# Fitting a nanobody to a C3H1-type domain-containing protein

How does a binder cover a surface where charged and oily groups lie side by side? This site on the target, a C3H1-type domain-containing protein from Suillineae, mixes arginines and glutamates with prolines and isoleucines across helices and loops. Burying nonpolar surface is generally favorable, but polar groups stripped of water need new partners.

All structures and outcomes here are computed rather than measured, with binding judged from predicted complexes.

Target sequence: MPSSSRVCYSYSQTATCRFGSQCRFEHDEGSEVTNGPSKTQTQTPLDDFFATYPTFDYDSSASASSEFYRMCGQFCWDKEDKEREKAHHDFKDALVRQFNEIYGTDVNDLTSWHNLCEIVRISPIPDTLKSCREAVKATHVNIVDLVDTKVTREPVTRFVSEAKLSEYTKATGKFFPTDNAYAGGLLRYLLRRIMNPGQGRVSRSGQKTQKTQKTQTRGRRRRH

Starting nanobody (VHH): QVQLVESGGGMVQPGGSLRLSCAASGFTFSSYIMSWVRRAPGKGPEWVSDILALGDNTWYADSVKGRFTISRDNAKNTLYLQMNSLKPEDTALYYCARNATGDPGDFDHWGQGTQVTVSS

Modelled complex:
């Protein structure tokens, strides 16, 4: 049976469609509301994003990025299409909201930090906020994988470096928004430079050795 | 001192079941990723299963998926492995292992192991 129950996006928005009665999608007459379950637990920000495109058969068990690119292909959007550009922006917003719903936004909630430490495979889980934040900042993971793991059941891969994370992110297309509008809550501790790995200031709890030479000469001769 | 003590091994016929236990002491058990690892005679170690510190996330080797269930009781400092539908190839010395860093295979402490023998 073909998927004839899919709603024509154009008609659902404007009551018009350039294919008219020959459209292979359904033309609903507007205010019909399907009474599906509306429990908050089953309707994620990503579900809401994809629902604005009712002709796309979203698979919520697949990676969010893969589904977005598959949708772009189905709608024949090229990279310069304004509709794709808007959809990409809204998708990025949905990714951020989904992360924040899963992992929380209160940087002072130790339980949220313990949950994040667990899923990024930090062992042992630290007992203080400060130590959790330091451990998470030292851990390189793809943030789309963190969003996806709830549905894919795949373990989250830890990368040895920002450069390795960058390679993976570029190869998989699992980009996450990094601008300041998104850099809040627990999320900001996971953000990395994907396009220019290792270009920004790198901050470990120790210092980078670029102090002004204040010479404490310990008479230490070279030994080996 | 970190101690991991496995128990519950034994001899069982093919298709049988066993439940392994690992009593942990000397560290904060609830903060660590824990694993089961097995070593068949003459072979190197084979990872069997992981469970994350809070107990909600588990993974299994393909050879045991659907037959084995890892669990933990953090209040009792105990790790478990329920083994069902046992096969002769499951015959091995089973170790409880503590993950040092969270990286796959990075174990810093092991128990003495408990022998599981599956034979007719």
């Amino acid at each position: 049976m073909p998927s004839s129950s899919r709603v024509c996006y154009s008609y659902s928005q404007t009551a018009t469609c350039r294919f008219g009665s020959q459209c292979r999608f359904e033309h609903d007459e507007g205010s019909e509301v399907t009474n599906g379950p509306s429990k908050t637990q089953t309707q994620t920000p990503l579900d809401d994003f994809f629902a604005t495109y009712p002709t796309f058969d979203y698979d919520s068990s697949a990676s969010a990025s893969s589904e977005f690119y598959r949708m772009c292909g189905q709608f024949c959007w090229d990279k310069e299409d304004k509709e794709r550009e808007k959809a990409h922006h809204d998708f990025k917003d949905a990714l951020v909201r989904q992360f924040n719903e899963i992992y929380g936004t209160d940087v002072n909630d130790l339980t949220s930090w313990h949950n994040l430490c667990e899923i990024v495979r930090i062992s042992p889980i630290p007992d203080t906020l400060k130590s959790c934040r330091e451990a998470v900042k030292a851990t390189h993971v793809n943030i789309v994988d963190l969003v996806d793991t709830k549905v894919t059941r795949e373990p989250v891969t830890r990368f040895v470096s920002e450069a390795k994370l960058s390679e993976y992110t570029k190869a998989t297309g699992k980009f996450f928004p990094t601008d300041n509008a998104y850099a809040g809550g627990l999320l900001r501790y996971l953000l990395r430079r994907i396009m220019n790995p290792g270009q920004g200031r790198v901050s470990r709890s120790g210092q980078k050795t670029q102090k002004t030479q204040k010479t404490q000469t310990r008479g230490r001769r070279r030994r080996h | 001192q970190v101690q991991l003590v496995e128990s519950g091994g034994g001899m069982v016929q093919p298709g049988g079941s066993l439940r392994l236990s690992c009593a942990a002491s000397g560290f904060t058990f609830s903060s660590y990723i824990m694993s089961w690892v097995r070593r068949a005679p003459g072979k190197g170690p084979e990872w069997v299963s992981d469970i994350l510190a809070l107990g909600d996330n588990t993974w299994y080797a393909d050879s045991v998926k659907g037959r084995f269930t890892i669990s933990r009781d953090n209040a009792k400092n105990t790790l478990y492995l329920q083994m069902n539908s046992l096969k002769p190839e499951d015959t091995a010395l089973y170790y409880c292992a503590r993950n040092a860093t969270g990286d796959p295979g990075d174990f810093d402490h092991w128990g003495q192991g408990t022998q599981v023998t599956v034979s007719s």

Numbering runs sequentially along each chain, rather than by an antibody scheme. The nanobody's binding loops are CDR1, CDR2 and CDR3. Each variant makes replacements in the template, meaning the best binder so far.

## p.Tyr32Gln

In CDR1, Tyr32 rests against target Pro124. Does glutamine here give better predicted affinity than the template has?

Prediction: No, poorer affinity. The variant cannot be placed reliably on the target. A flexible amide may be a poor substitute for a flat ring against proline.

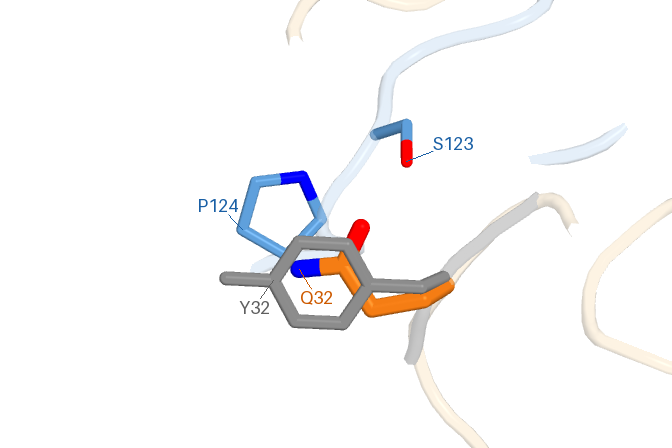
p.Tyr32Gln overlaid on the template's pose, with the old side chain gray, the new one orange, and target Ser123 and Pro124 blue. Only one of the repeated predictions is pictured each time, with dashes for its possible hydrogen bonds; only those that persist from model to model count as bonds in the text.

## p.Ala100Pro

Ala100 in CDR3 only grazes target Ser123 and Pro124. Does proline leave the predicted affinity unchanged?

Prediction: No, affinity actually increases, and this variant becomes the template. Pro100 makes the same faint contacts. Binder Leu52 gains packing against target Arg121, while binder Asp50 loses its salt bridge to that arginine. These contacts do not clearly explain the gain, though proline might stiffen the loop in a useful shape.

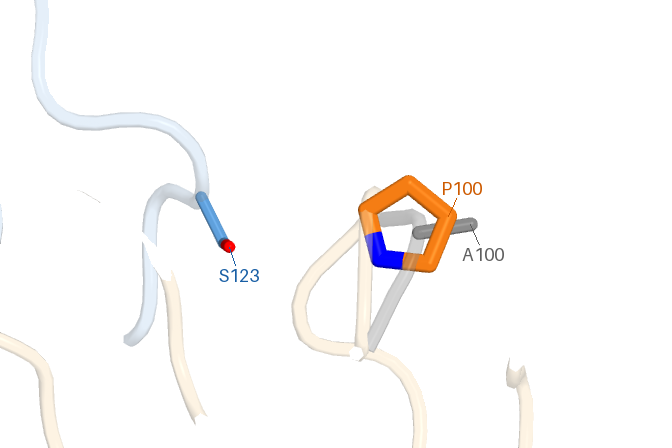
p.Ala100Pro near target Ser123, with the old binder overlaid on the new pose.

## p.Gly102Ile and p.Asp103Glu

In CDR3, Gly102 makes a backbone hydrogen bond to target Arg121, and Asp103 forms a salt bridge with target Arg158. With both replacements, would the modelled complex be more or less stable?

Prediction: Much less stable. No dependable binding arrangement emerges. Isoleucine may crowd the turn, or the longer acid may misplace its charge, but the effects cannot be separated.

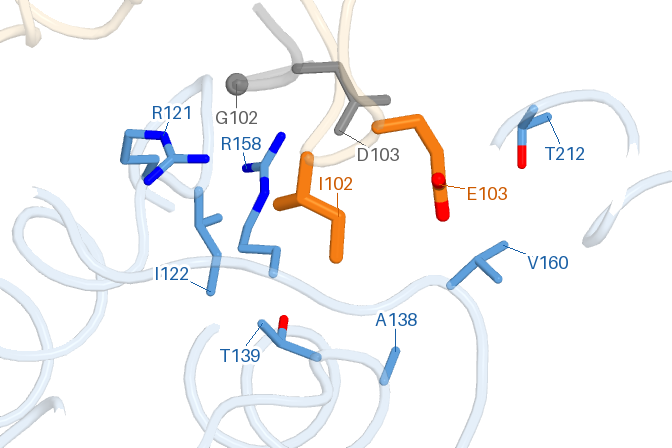
p.Gly102Ile and p.Asp103Glu, with target residues including Arg121, Ile122 and Arg158.

## p.Ala53Pro

Ala53 in CDR2 sits against target Ile125. Is proline expected to give better affinity than the template has?

Prediction: No, far poorer affinity. The binder's position becomes uncertain. Proline restricts the backbone and removes its amide hydrogen, which could distort this part of CDR2.

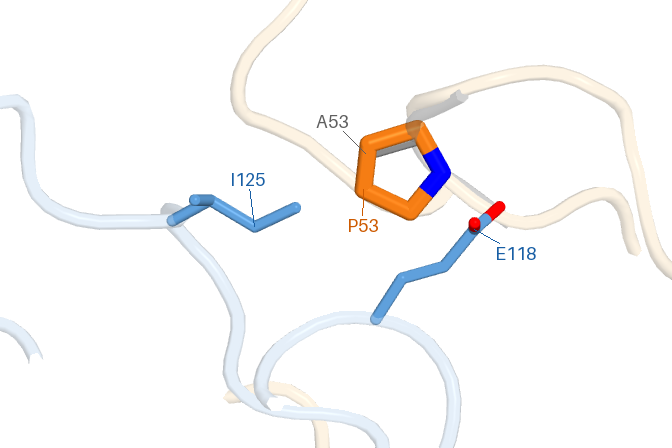
p.Ala53Pro overlaid on the template's pose, beside target Glu118 and Ile125.

## p.Leu52Arg

Leu52 in CDR2 lies against target Glu118 and Arg121. Does arginine leave the computed affinity intact?

Prediction: No, affinity drops sharply. The model offers no trustworthy complex. Although arginine could in principle pair with the glutamate, its length and its charge near target Arg121 may outweigh that benefit.

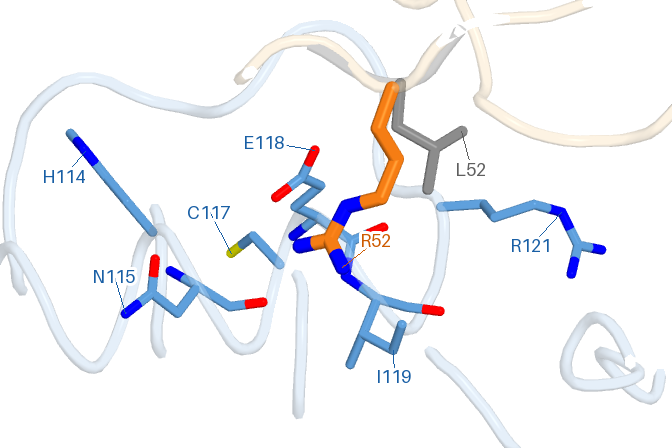
p.Leu52Arg overlaid on the template's pose, among target residues including Glu118, Ile119 and Arg121.

## p.Ser31Thr and p.Pro100Leu

Ser31 in CDR1 contacts target Pro124 and Ile125 and hydrogen-bonds to the latter's backbone. Pro100 in CDR3 brushes target Ser123 and Pro124. Would these replacements make the modelled complex more or less stable?

Prediction: Far less stable. The binding geometry is unresolved. Threonine's extra methyl might disturb the backbone pairing, or leucine might loosen or crowd CDR3; neither is tested alone.

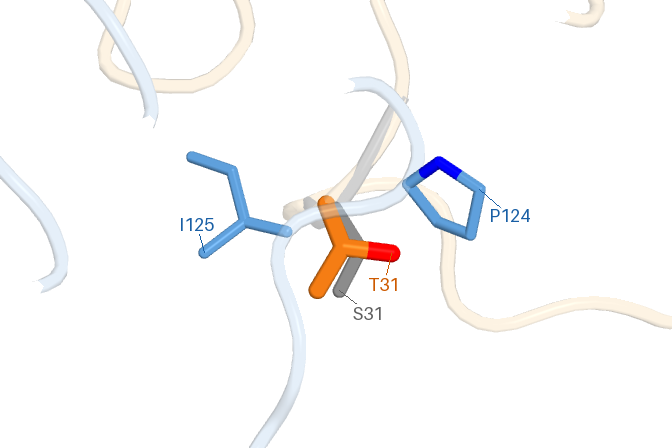
p.Ser31Thr overlaid on the template's pose, beside target Pro124 and Ile125.

## p.Tyr32Phe, p.Ile33Val and p.Asn57Ile

In CDR1, Tyr32 meets target Pro124, while Ile33 contacts target Arg121 and Ser123, making a backbone hydrogen bond to the serine. Asn57 in CDR2 hardly reaches target Glu118 and Ile119. Do these replacements improve predicted affinity?

Prediction: No, affinity is much poorer. No convincing placement is found. The lost hydroxyl at 32, the smaller side chain at 33 or the branching at 57 could each contribute.

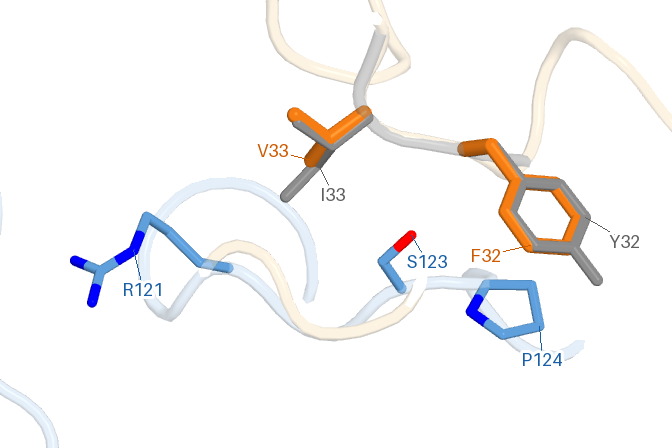
p.Tyr32Phe and p.Ile33Val overlaid on the template's pose, with target Arg121, Ser123 and Pro124.

## p.Tyr32His and p.Gly105Thr

Tyr32 leans on target Pro124, whereas Gly105 in CDR3 has no consistent target partner. Does this pair of replacements leave the expected affinity intact?

Prediction: No, affinity falls steeply. New contacts cannot be assigned with confidence. Histidine's smaller, more polar ring may cover the proline poorly, but threonine could also strain CDR3.

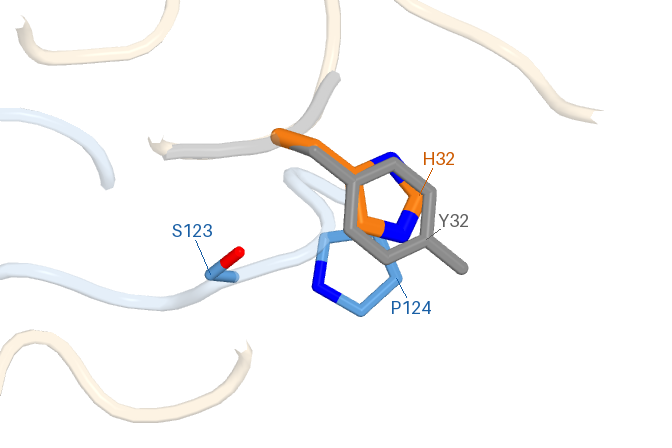
p.Tyr32His overlaid on the template's pose, near target Ser123 and Pro124.

## p.Asn57Phe, p.Thr101Gly and p.Asp103Tyr

Asn57 skims target Glu118 and Ile119. In CDR3, Thr101 makes a backbone hydrogen bond to target Arg158, and Asp103 pairs with that arginine's charge. With all three replacements, would the computed complex be more or less stable?

Prediction: Much more stable, and all three enter the template. Phe57 nestles against target Ile119, Thr149 and Arg153. Gly101 keeps the backbone bond, and Tyr103 trades the salt bridge for packing against target Arg158. Binder Asp56 also gains packing and a backbone hydrogen bond with target Glu118. Greater surface burial plausibly helps, though no single replacement can take the credit.

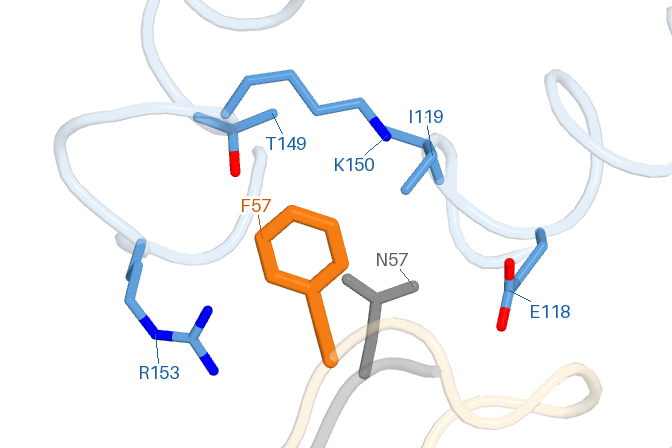
p.Asn57Phe among target Glu118, Ile119, Thr149, Lys150 and Arg153.

## p.Phe57Gly

Phe57 presses against target Ile119, Thr149 and Arg153. Does glycine give better predicted affinity than the template has?

Prediction: No, far poorer affinity. The binder has no well-defined position. Glycine removes the whole side chain, suggesting that filling this space matters, although added loop flexibility could also hurt.

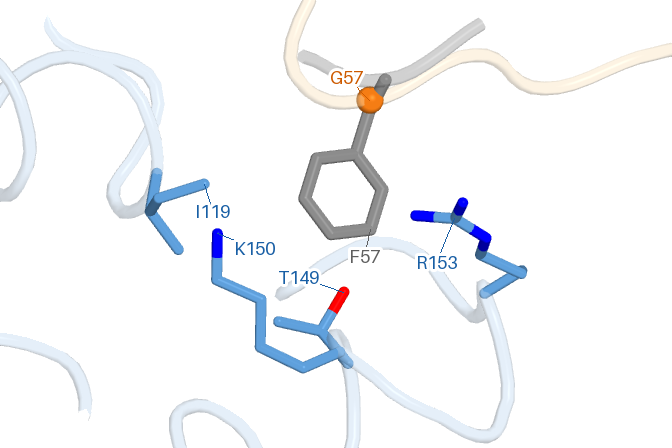
p.Phe57Gly with target Ile119, Thr149, Lys150 and Arg153.

## p.Tyr32Met

Tyr32 still lies against target Pro124. Does methionine leave the modelled affinity intact?

Prediction: No, affinity drops greatly. The complex cannot be modelled with confidence. Hydrophobicity alone seems insufficient here, perhaps because a flexible chain cannot reproduce tyrosine's broad face.

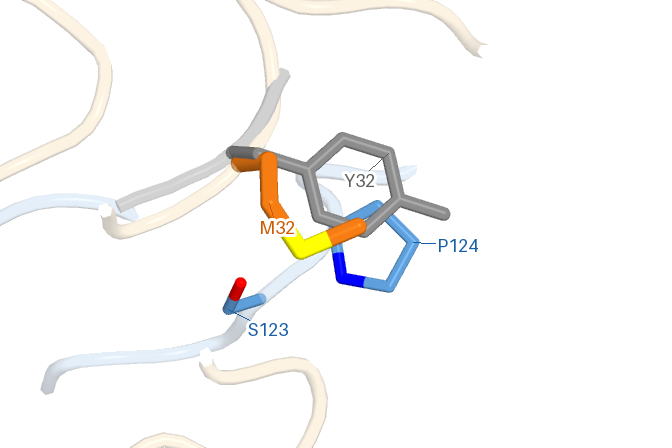
p.Tyr32Met beside target Ser123 and Pro124.

## p.Phe57Met

Phe57 covers target Ile119, Thr149 and Arg153. If methionine took its place, would the predicted complex be more or less stable?

Prediction: More stable, and Met57 is carried forward. It keeps those partners and also reaches target Lys150. A pliable nonpolar chain probably follows this surface better than a rigid ring does.

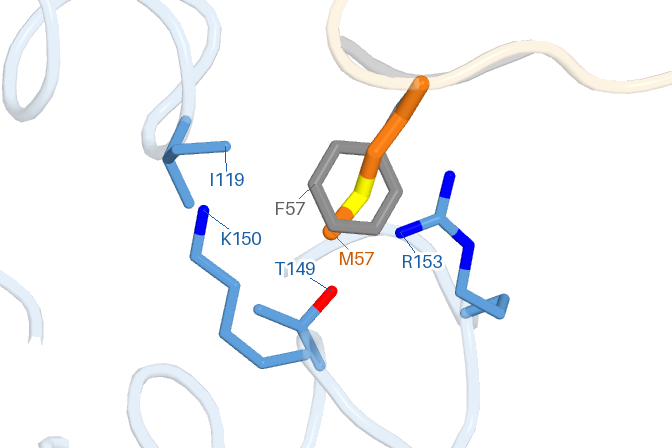
p.Phe57Met with target Ile119, Thr149, Lys150 and Arg153.

## p.Asp56Ser and p.Gly101Thr

Asp56 in CDR2 makes backbone hydrogen bonds to target Glu118 and Arg153 and lies against the glutamate, bringing like charges close. Gly101 has a backbone hydrogen bond to target Arg158. Do these replacements give better expected affinity?

Prediction: Yes, better affinity, and both join the template. Ser56 keeps the backbone bond to target Glu118 and adds another hydrogen bond to it, though the bond to target Arg153 goes. Thr101 keeps the bond to target Arg158 and pairs backbone to backbone with target Ser123. Relief of charge repulsion is a plausible reason, but either replacement may contribute.

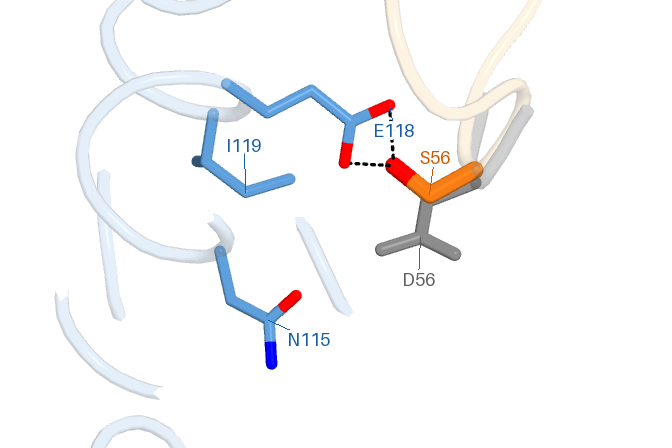
p.Asp56Ser near target Asn115, Glu118 and Ile119.

## p.Ile33Thr

Ile33 lies against target Arg121 and Ser123, with a backbone hydrogen bond to the serine. Does threonine leave the predicted affinity intact?

Prediction: No, affinity drops. The binder shifts, and Thr33 only grazes target Ser123. Binder Trp59 loses contact with target Glu154, and binder Thr101 loses its bond to target Ser123. Binder Ser31 and Leu52 gain packing against target Ile125 and Arg121, respectively. The smaller, polar side chain probably supports the original arrangement less well.

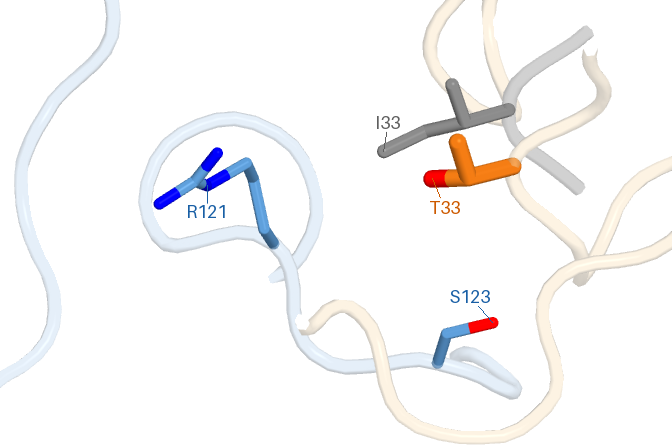
p.Ile33Thr beside target Arg121 and Ser123.

## p.Tyr32Glu

Tyr32 contacts target Pro124. With glutamate here, would the modelled complex be more or less stable?

Prediction: Much less stable. Glu32 still touches target Pro124 and hydrogen-bonds to target Ser123. However, binder Ile33 loses its backbone bond to that serine, and binder Met57 loses contact with target Thr149. The salt bridge from binder Asp50 to target Arg121, present again in the template, also disappears. The new bond may come at the expense of the wider fit.

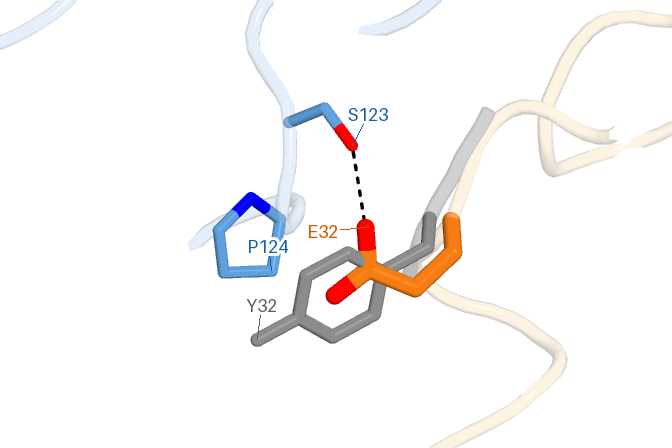
p.Tyr32Glu beside target Ser123 and Pro124.

## The combination p.Asp56Ser, p.Asn57Met, p.Ala100Pro and p.Asp103Tyr

The highest-ranked design is the template formed by p.Asp56Ser and p.Gly101Thr. It differs from the start at four positions, since 101 is again threonine. Its interface is confidently modelled, and its predicted binding is far better than the starting nanobody's.

Final sequence: QVQLVESGGGMVQPGGSLRLSCAASGFTFSSYIMSWVRRAPGKGPEWVSDILALGSMTWYADSVKGRFTISRDNAKNTLYLQMNSLKPEDTALYYCARNPTGYPGDFDHWGQGTQVTVSS

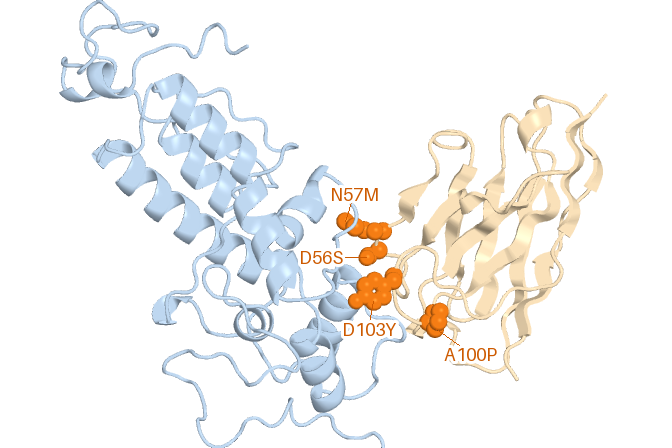
The whole final complex, with the target pale blue, the binder pale orange, and side chains that differ from the start as orange spheres.

## What this target wants from a binder

Along the target loop from Arg121 to Ile125, the predictions favor close packing supported by backbone hydrogen bonds. Binder position 32 prefers tyrosine to glutamine, methionine or glutamate, and position 33 prefers nonpolar isoleucine to threonine. Binder Ser31, Asn99, Thr101 and Gly102 add backbone bonds, and binder Asp50 supplies a salt bridge.

In CDR2, the predictions favor leucine at 52, alanine at 53 and a sizeable nonpolar side chain at 57, with methionine ahead of phenylalanine. Binder Leu54 and Trp59 extend the packing, though neither is varied. Proline is favored over alanine at 100. Neutral Ser56 beside target Glu118 and aromatic Tyr103 against target Arg158 are also favored, on evidence from combined replacements only.

The predictions argue against arginine at binder position 52, proline at 53 and glycine at 57, and against gaining a local hydrogen bond at the cost of the surrounding fit.